Side-chain recognition between a minibinder and a Vibrio phage protein

A tryptophan, offering both a broad ring for packing and a nitrogen for hydrogen bonding, lay among the helices of the binding site on the target, a phage protein from Vibrio.

Target sequence: MFEYIYEGTRHTDTSTDYMSKLGMTDEAIESILQQRDFELSRNYQLRSDAYKRESDPLYIEWQFELESGNSASDDYKKKWMDKVVEIKTRYPLPDGSA

Starting minibinder, 79 residues: MKEDEKKFLRFARITFYQYLAENGLSPEEEDAEEIFKEFEEEAEKALKKNPGMSMSELGELFLDFFEEYIEKLKKRKKD

Folding the sequences together gives this model.
Amino acid sequence: MFEYIYEGTRHTDTSTDYMSKLGMTDEAIESILQQRDFELSRNYQLRSDAYKRESDPLYIEWQFELESGNSASDDYKKKWMDKVVEIKTRYPLPDGSA
Amino acid sequence: MKEDEKKFLRFARITFYQYLAENGLSPEEEDAEEIFKEFEEEAEKALKKNPGMSMSELGELFLDFFEEYIEKLKKRKKD
């Protein structure tokens, strides 16, 4: 998920052992780790804000329709679930997979 | 915090019992109140760890917990 470029090649492994084997200086390694941490924090914040602005209103509509006994409540549940998935795709977080 | 949590849990209970009924499952036979109390404890723990959880994050916690439970019950009923 997080990527960086070193000497023209894309990398995803941010362990210090890996980056040291590439020949990166300690200063370069620290810069990459700071960029990674910044992007993770940014995506987490953006995802949280998007939930509050976009998916939470759909959650509330689902709740209202369900409590009202309307058969359309499942449609709003689906809209909410689809929006949550879309938000996760828009602001991805590292999940440990490559 | 307490009032928002209670509103979430009240809606979650309604939704859980409706899903049981839609699948032909009896709350009494399946010990639904005990299972829901387990969810309440997990939800309270999650909110203490992250008090800023959005409604969508709490809703995902509900779905993860109860969809697995409902699927297990549906498999038993096929017998």

The binder's first helix laid F11, T15 and Q18 against target L66. Its third helix set M55 against target Y59 and I60, S56 beside the tryptophan, target W80, and E60 opposite target K88. All structures and binding changes were computed, and none was checked by experiment. Each trial made substitutions in the binder and was compared with the reference, the best design up to that point.

Trial 1. Swapping in F8W, T15G, Q18V and S54Q left a far weaker predicted binder. No reliable complex emerged. T15 and Q18 had both rested on target L66, and glycine and valine may have weakened that packing or the helix itself, although no single substitution could be blamed.

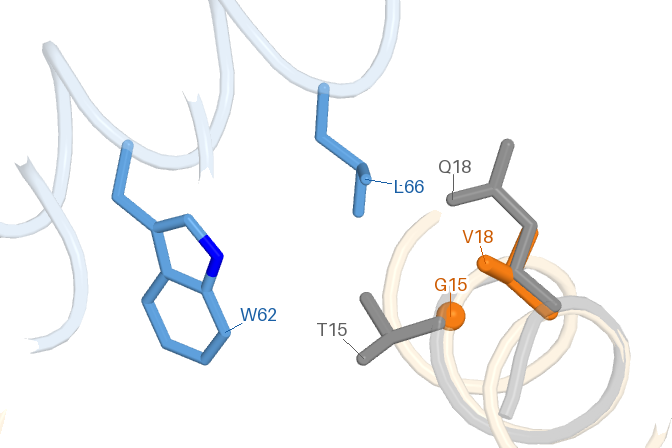
Q18V and T15G overlaid on the earlier pose near target W62 and L66, with old side chains gray, new ones orange and target residues blue. Here and below, any dashes link polar atoms that lie close in one sampled model; a bond that most other predictions lack is treated as absent in the text.

Trial 2. Of the reference and the variant with F11M, I14T, Q18M and E60D, the better predicted binder was the reference, by far. The variant's placement was uncertain. F11 had spanned target Y59, W62, Q63, L66 and E67, while E60 had paired with target K88, a salt bridge that the shorter aspartate might have struggled to make.

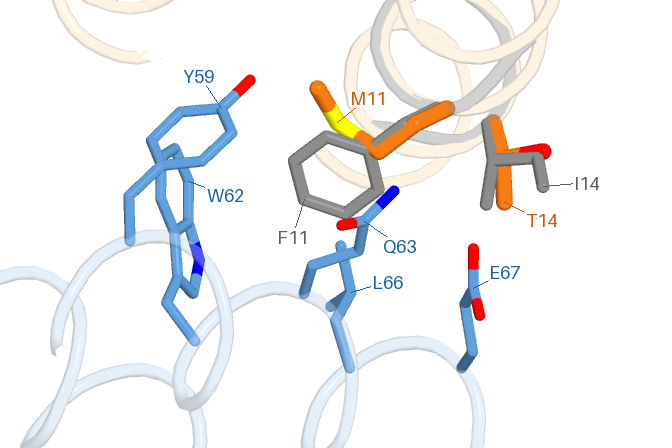
F11M and I14T overlaid on the earlier pose near target Y59, W62, Q63, L66 and E67.

Trial 3. Toward this target, the M55L variant was predicted to bind better than the reference, and replaced it. At the start of the third helix, leucine kept methionine's backbone hydrogen bond to target D56 and its packing against target D56, Y59 and I60. The unchanged contacts did not explain the gain, though a less flexible side chain may cost less to immobilize.

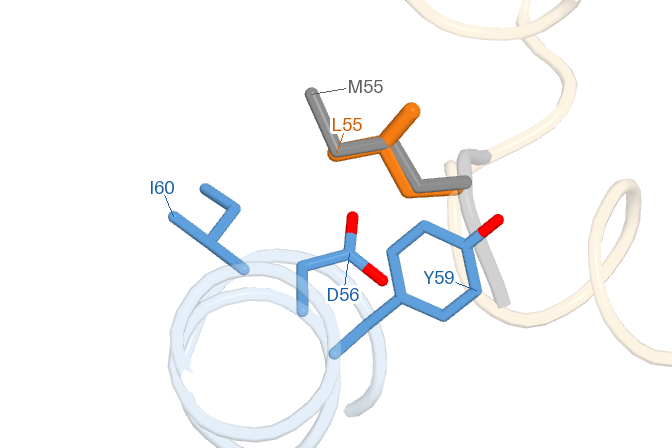
M55L beside target D56, Y59 and I60.

Trial 4. Next came K7R, S56A, E57Q and G59D, which severely hurt predicted binding. No dependable arrangement was found. Alanine lacked the hydroxyl of S56, a residue that had hydrogen-bonded to target S55, D56 and W80, and aspartate added bulk and charge where G59 had grazed target Y59 and W80. Either could have contributed.

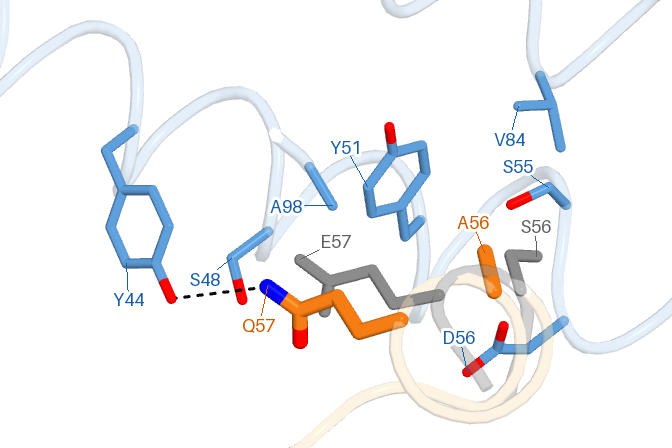
S56A and E57Q near target Y51, S55 and D56.

Trial 5. The modelled complex with the S56T variant was about as tight as that with the reference, which was retained. Threonine preserved the hydrogen bonds and the packing against target Y51 and W80. It also reached target V84, but binder E60 lost that contact, perhaps an even exchange.

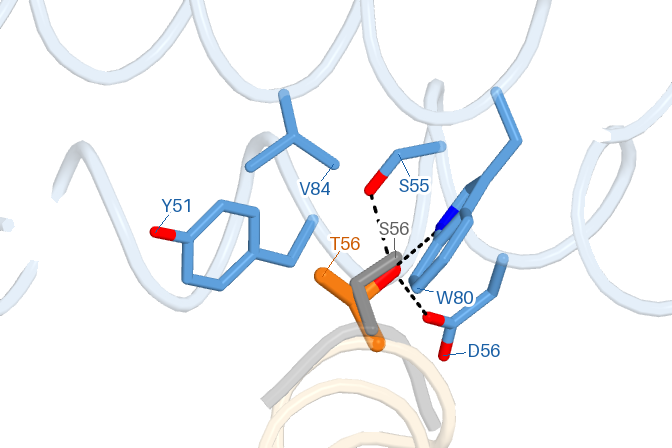
S56T among target Y51, S55, D56, W80 and V84.

Trial 6. Introducing L55D weakened predicted binding. Aspartate lost leucine's contact with target I60 and the backbone hydrogen bond to target D56, and brought its own negative charge close to that acid. Repulsion and reduced nonpolar packing probably outweighed new contacts elsewhere, such as binder F62 against target W62.

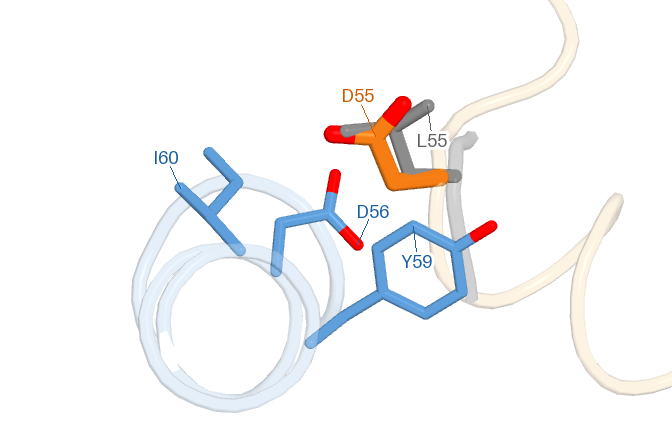
L55D beside target D56, Y59 and I60.

Trial 7. Between the reference and the G59S variant, the prediction strongly favored the reference. The variant could not be placed with confidence. Binder G59 had only brushed target Y59 and W80, so its value probably lay in leaving room for the third helix to approach those rings.

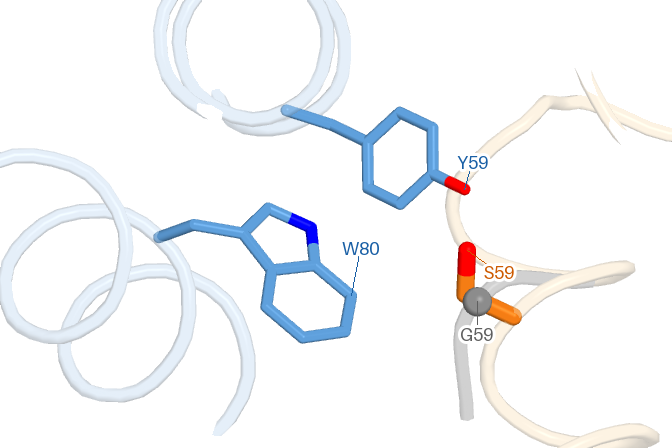
G59S near target Y59 and W80.

Trial 8. The variant carrying F8W, F11L, L55M and E57K was a far worse predicted binder than the reference. Its contacts remained unresolved. It reversed the earlier gain at position 55, altered both phenylalanines that had leaned on target Y59, and inverted a charge beside target Y51, so several losses may have accumulated.

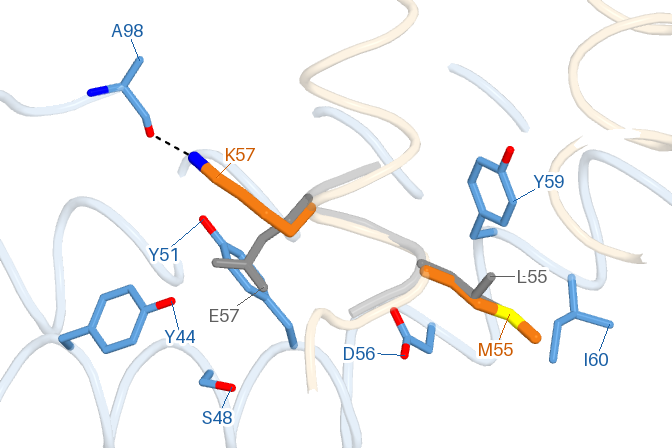
L55M and E57K near target Y51, D56, Y59 and I60.

Trial 9. The set Y19M, N50G, S56A and E57R greatly impaired predicted binding. No trustworthy structure resulted. Y19 had made no consistent contact in the reference, but loop residue N50 had hydrogen-bonded to target Y44. Losing that side chain and, again, the S56 hydroxyl was a plausible cause.

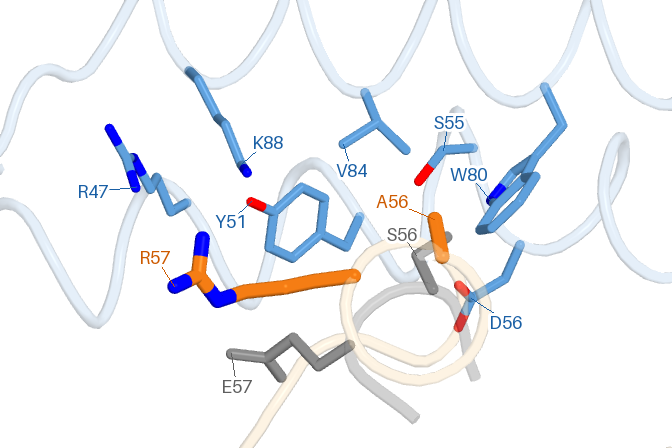
S56A and E57R overlaid on the earlier pose near target Y51, S55, D56 and W80.

Trial 10. With F11V, Q18E, S54T and L55F, the complex was predicted to hold less tightly than with the reference. V11 no longer reached target Y59 or E67, and F55 kept its backbone bond to target D56 but ceased to pack against it. E18 exchanged contact with target L66 for a salt bridge to target K77, and T54 added contact with target Y51. These gains apparently did not repay the lost packing.

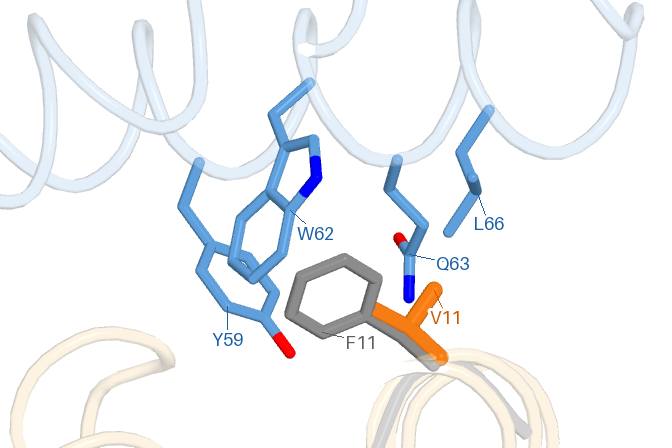
F11V near target Y59, W62, Q63 and L66, with the old binder overlaid on the new pose.

Trial 11. Swapping in F11L alone gave a weaker predicted binder. Leucine still touched target Q63 and E67 but lost target Y59, W62 and L66. Its short, branched side chain seemed to lack the reach needed for the nonpolar part of this surface.

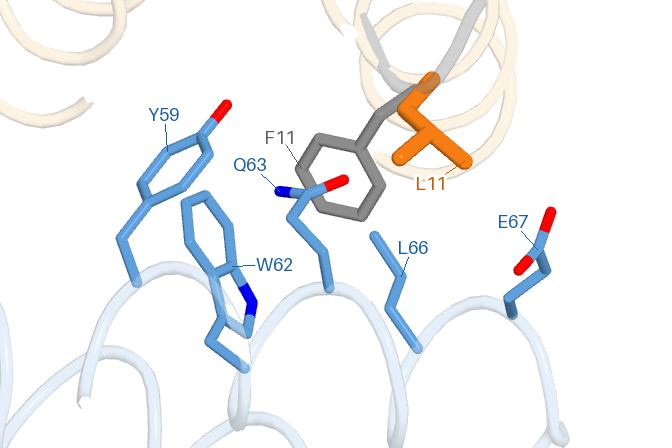
F11L beside target Y59, W62, Q63, L66 and E67.

Trial 12. Of the reference and the variant with T15I, Y19W, G52Q and L55R, the reference was expected to bind much better. The variant's binding geometry was unclear. Arginine put a long, charged chain where leucine had met target Y59 and I60, and replacing G52 may have strained a loop whose backbone had bonded to target K52.

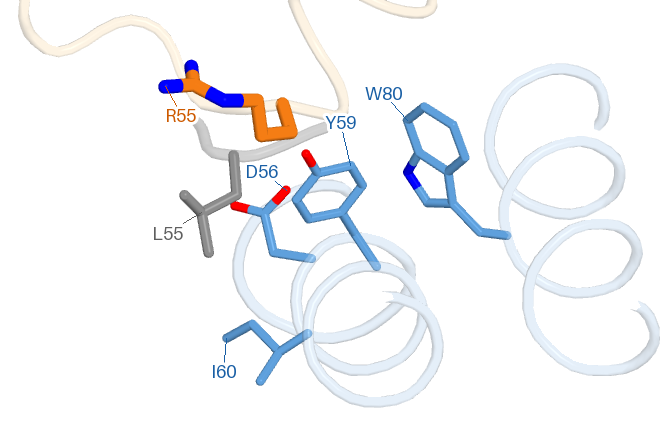
L55R near target D56, Y59, I60 and W80.

Trial 13. Against the target, the F8L, F11Y, T15W and S54H variant was computed to bind far worse than the reference. No convincing complex formed in the model. Tryptophan may have been too large for the place T15 had occupied against target W62 and L66, but its effect was not isolated.

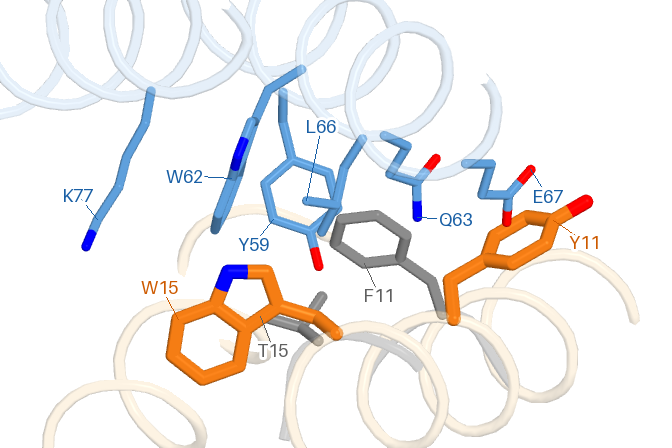
F11Y and T15W overlaid on the earlier pose near target Y59, W62, Q63 and L66.

Trial 14. Then came F8Y, L55Y, S56I and E60D, which sharply reduced predicted binding. The new contacts could not be established. Isoleucine offered no hydroxyl to the polar groups around target W80, and aspartate shortened the reach toward target K88, both possible contributors.

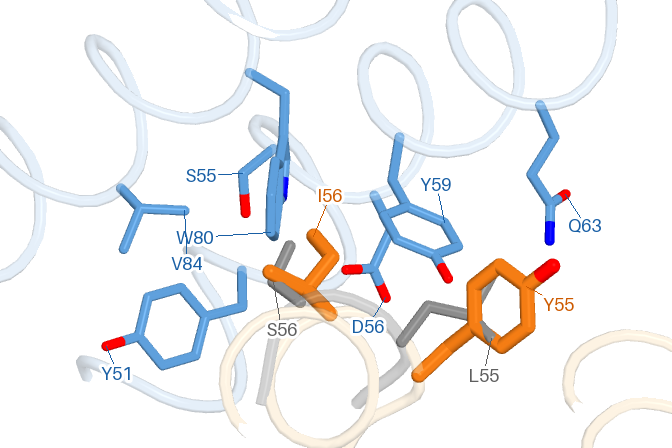
S56I and L55Y overlaid on the earlier pose near target S55, D56, Y59 and W80.

Trial 15. The modelled complex bearing F8L, F11G, N50E and S54N was less tight than that of the reference. L8 still met target Y59, but G11 surrendered nearly all of phenylalanine's packing, and E50 lost the hydrogen bond to target Y44. New hydrogen bonds from N54 to target S48 were apparently insufficient compensation.

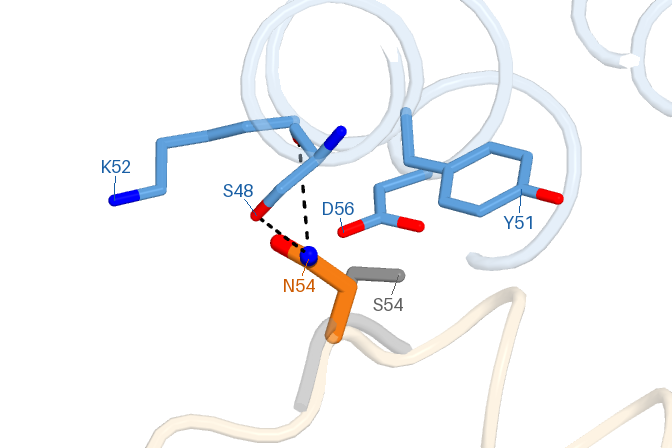
S54N near target S48, Y51, K52 and D56.

Trial 16. Introducing F11M, I14M, Q18H and D64S produced a stronger predicted binder, which became the reference. M11 kept target Y59 and Q63, gave up target W62, L66 and E67, and gained target I60, while binder T15 acquired a hydrogen bond to target Q63. M14 and H18 maintained the contacts with target E67 and L66, respectively, and position 64 had no lasting contact before or after. The first helix may have settled more favorably, but the credit belonged to the set, since F11M had also appeared in trial 2.

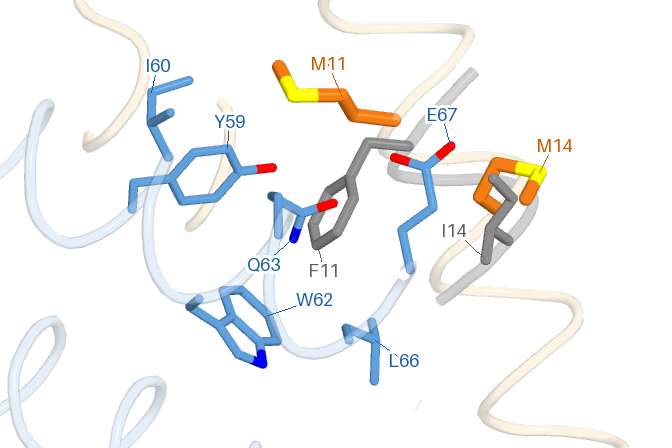
F11M and I14M near target Y59, I60, Q63 and E67.

Trial 17. Between the new reference and its S56L variant, the reference was by far the better predicted binder. The variant had no well-defined position on the target. Leucine added bulk and removed the hydroxyl that serine and threonine had shared, probably disrupting the hydrogen bonds to target S55, D56 and W80.

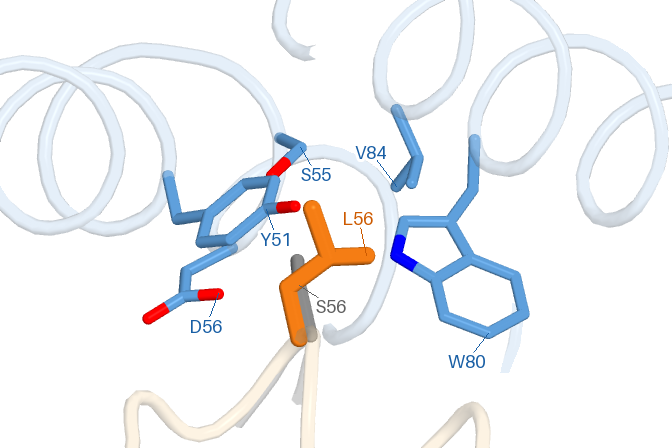
S56L overlaid on the earlier pose among target Y51, S55, D56, W80 and V84.

Trial 18. The variant with E22K, S54T, S56T and K77Y was a better predicted binder than the reference and was carried forward. In the first helix, E22 had lain near the like charge of target D74; K22 formed a salt bridge with that residue, and binder Y19 gained a hydrogen bond to it. T54 added packing against target S48 and T56 against target V84, while binder Y77, like the lysine before it, made no steady contact. M11 lost target Y59 and I60, and T15 lost target L66. Because S56T alone had been neutral earlier, the charge reversal was an attractive but unproven explanation.

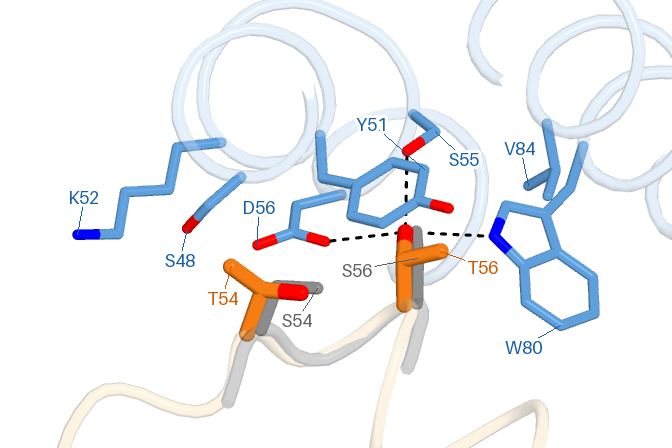
S56T and S54T near target S48, Y51, K52, W80 and V84.

Trial 19. As for D4F, it left predicted binding about the same, and the reference stood. Neither side chain engaged the target consistently from this early position in the first helix, and a restored contact between binder M11 and target I60 brought no evident benefit.

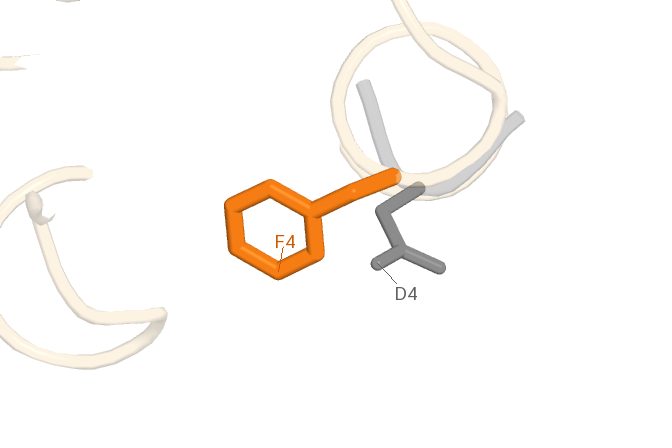
D4F, with no target residue close enough to be drawn.

The best design was that of trial 18, predicted to bind far better than the start, with a confidently modelled interface. It carried F11M, I14M, Q18H, E22K, S54T, M55L, S56T, D64S and K77Y.

Final sequence: MKEDEKKFLRMARMTFYHYLAKNGLSPEEEDAEEIFKEFEEEAEKALKKNPGMTLTELGELFLSFFEEYIEKLKKRYKD

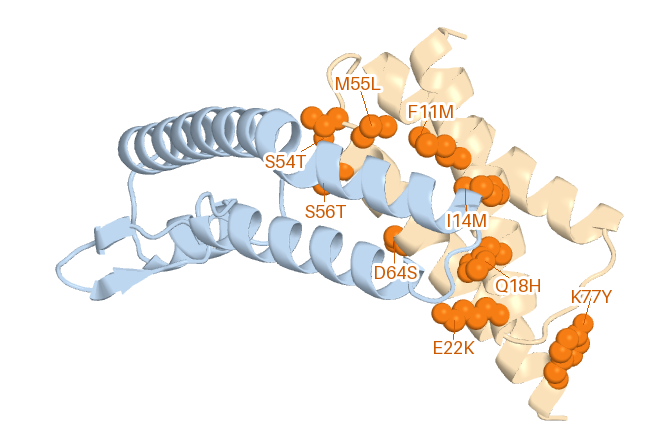
The final complex, with the target pale blue, the binder pale orange and side chains that differ from the start as orange spheres.

The predictions favored a closely fitted third helix: leucine at binder position 55 against target Y59 and I60, serine or threonine at 56 to bond with target S55, D56 and W80, and glycine at 59. They disfavored aspartate at 55, leucine at 56 and even a side chain as small as serine at 59. Keeping E60 opposite target K88 and N50 beside target Y44 also appeared useful, although these were changed only in groups.

Along the first helix, the predictions favored a side chain with reach at position 11, either phenylalanine or methionine accompanied by M14 and H18, over leucine or smaller residues. The best combination also kept T15 bonded to target Q63 and offered target D74 a lysine at position 22, avoiding a like charge beside that acid.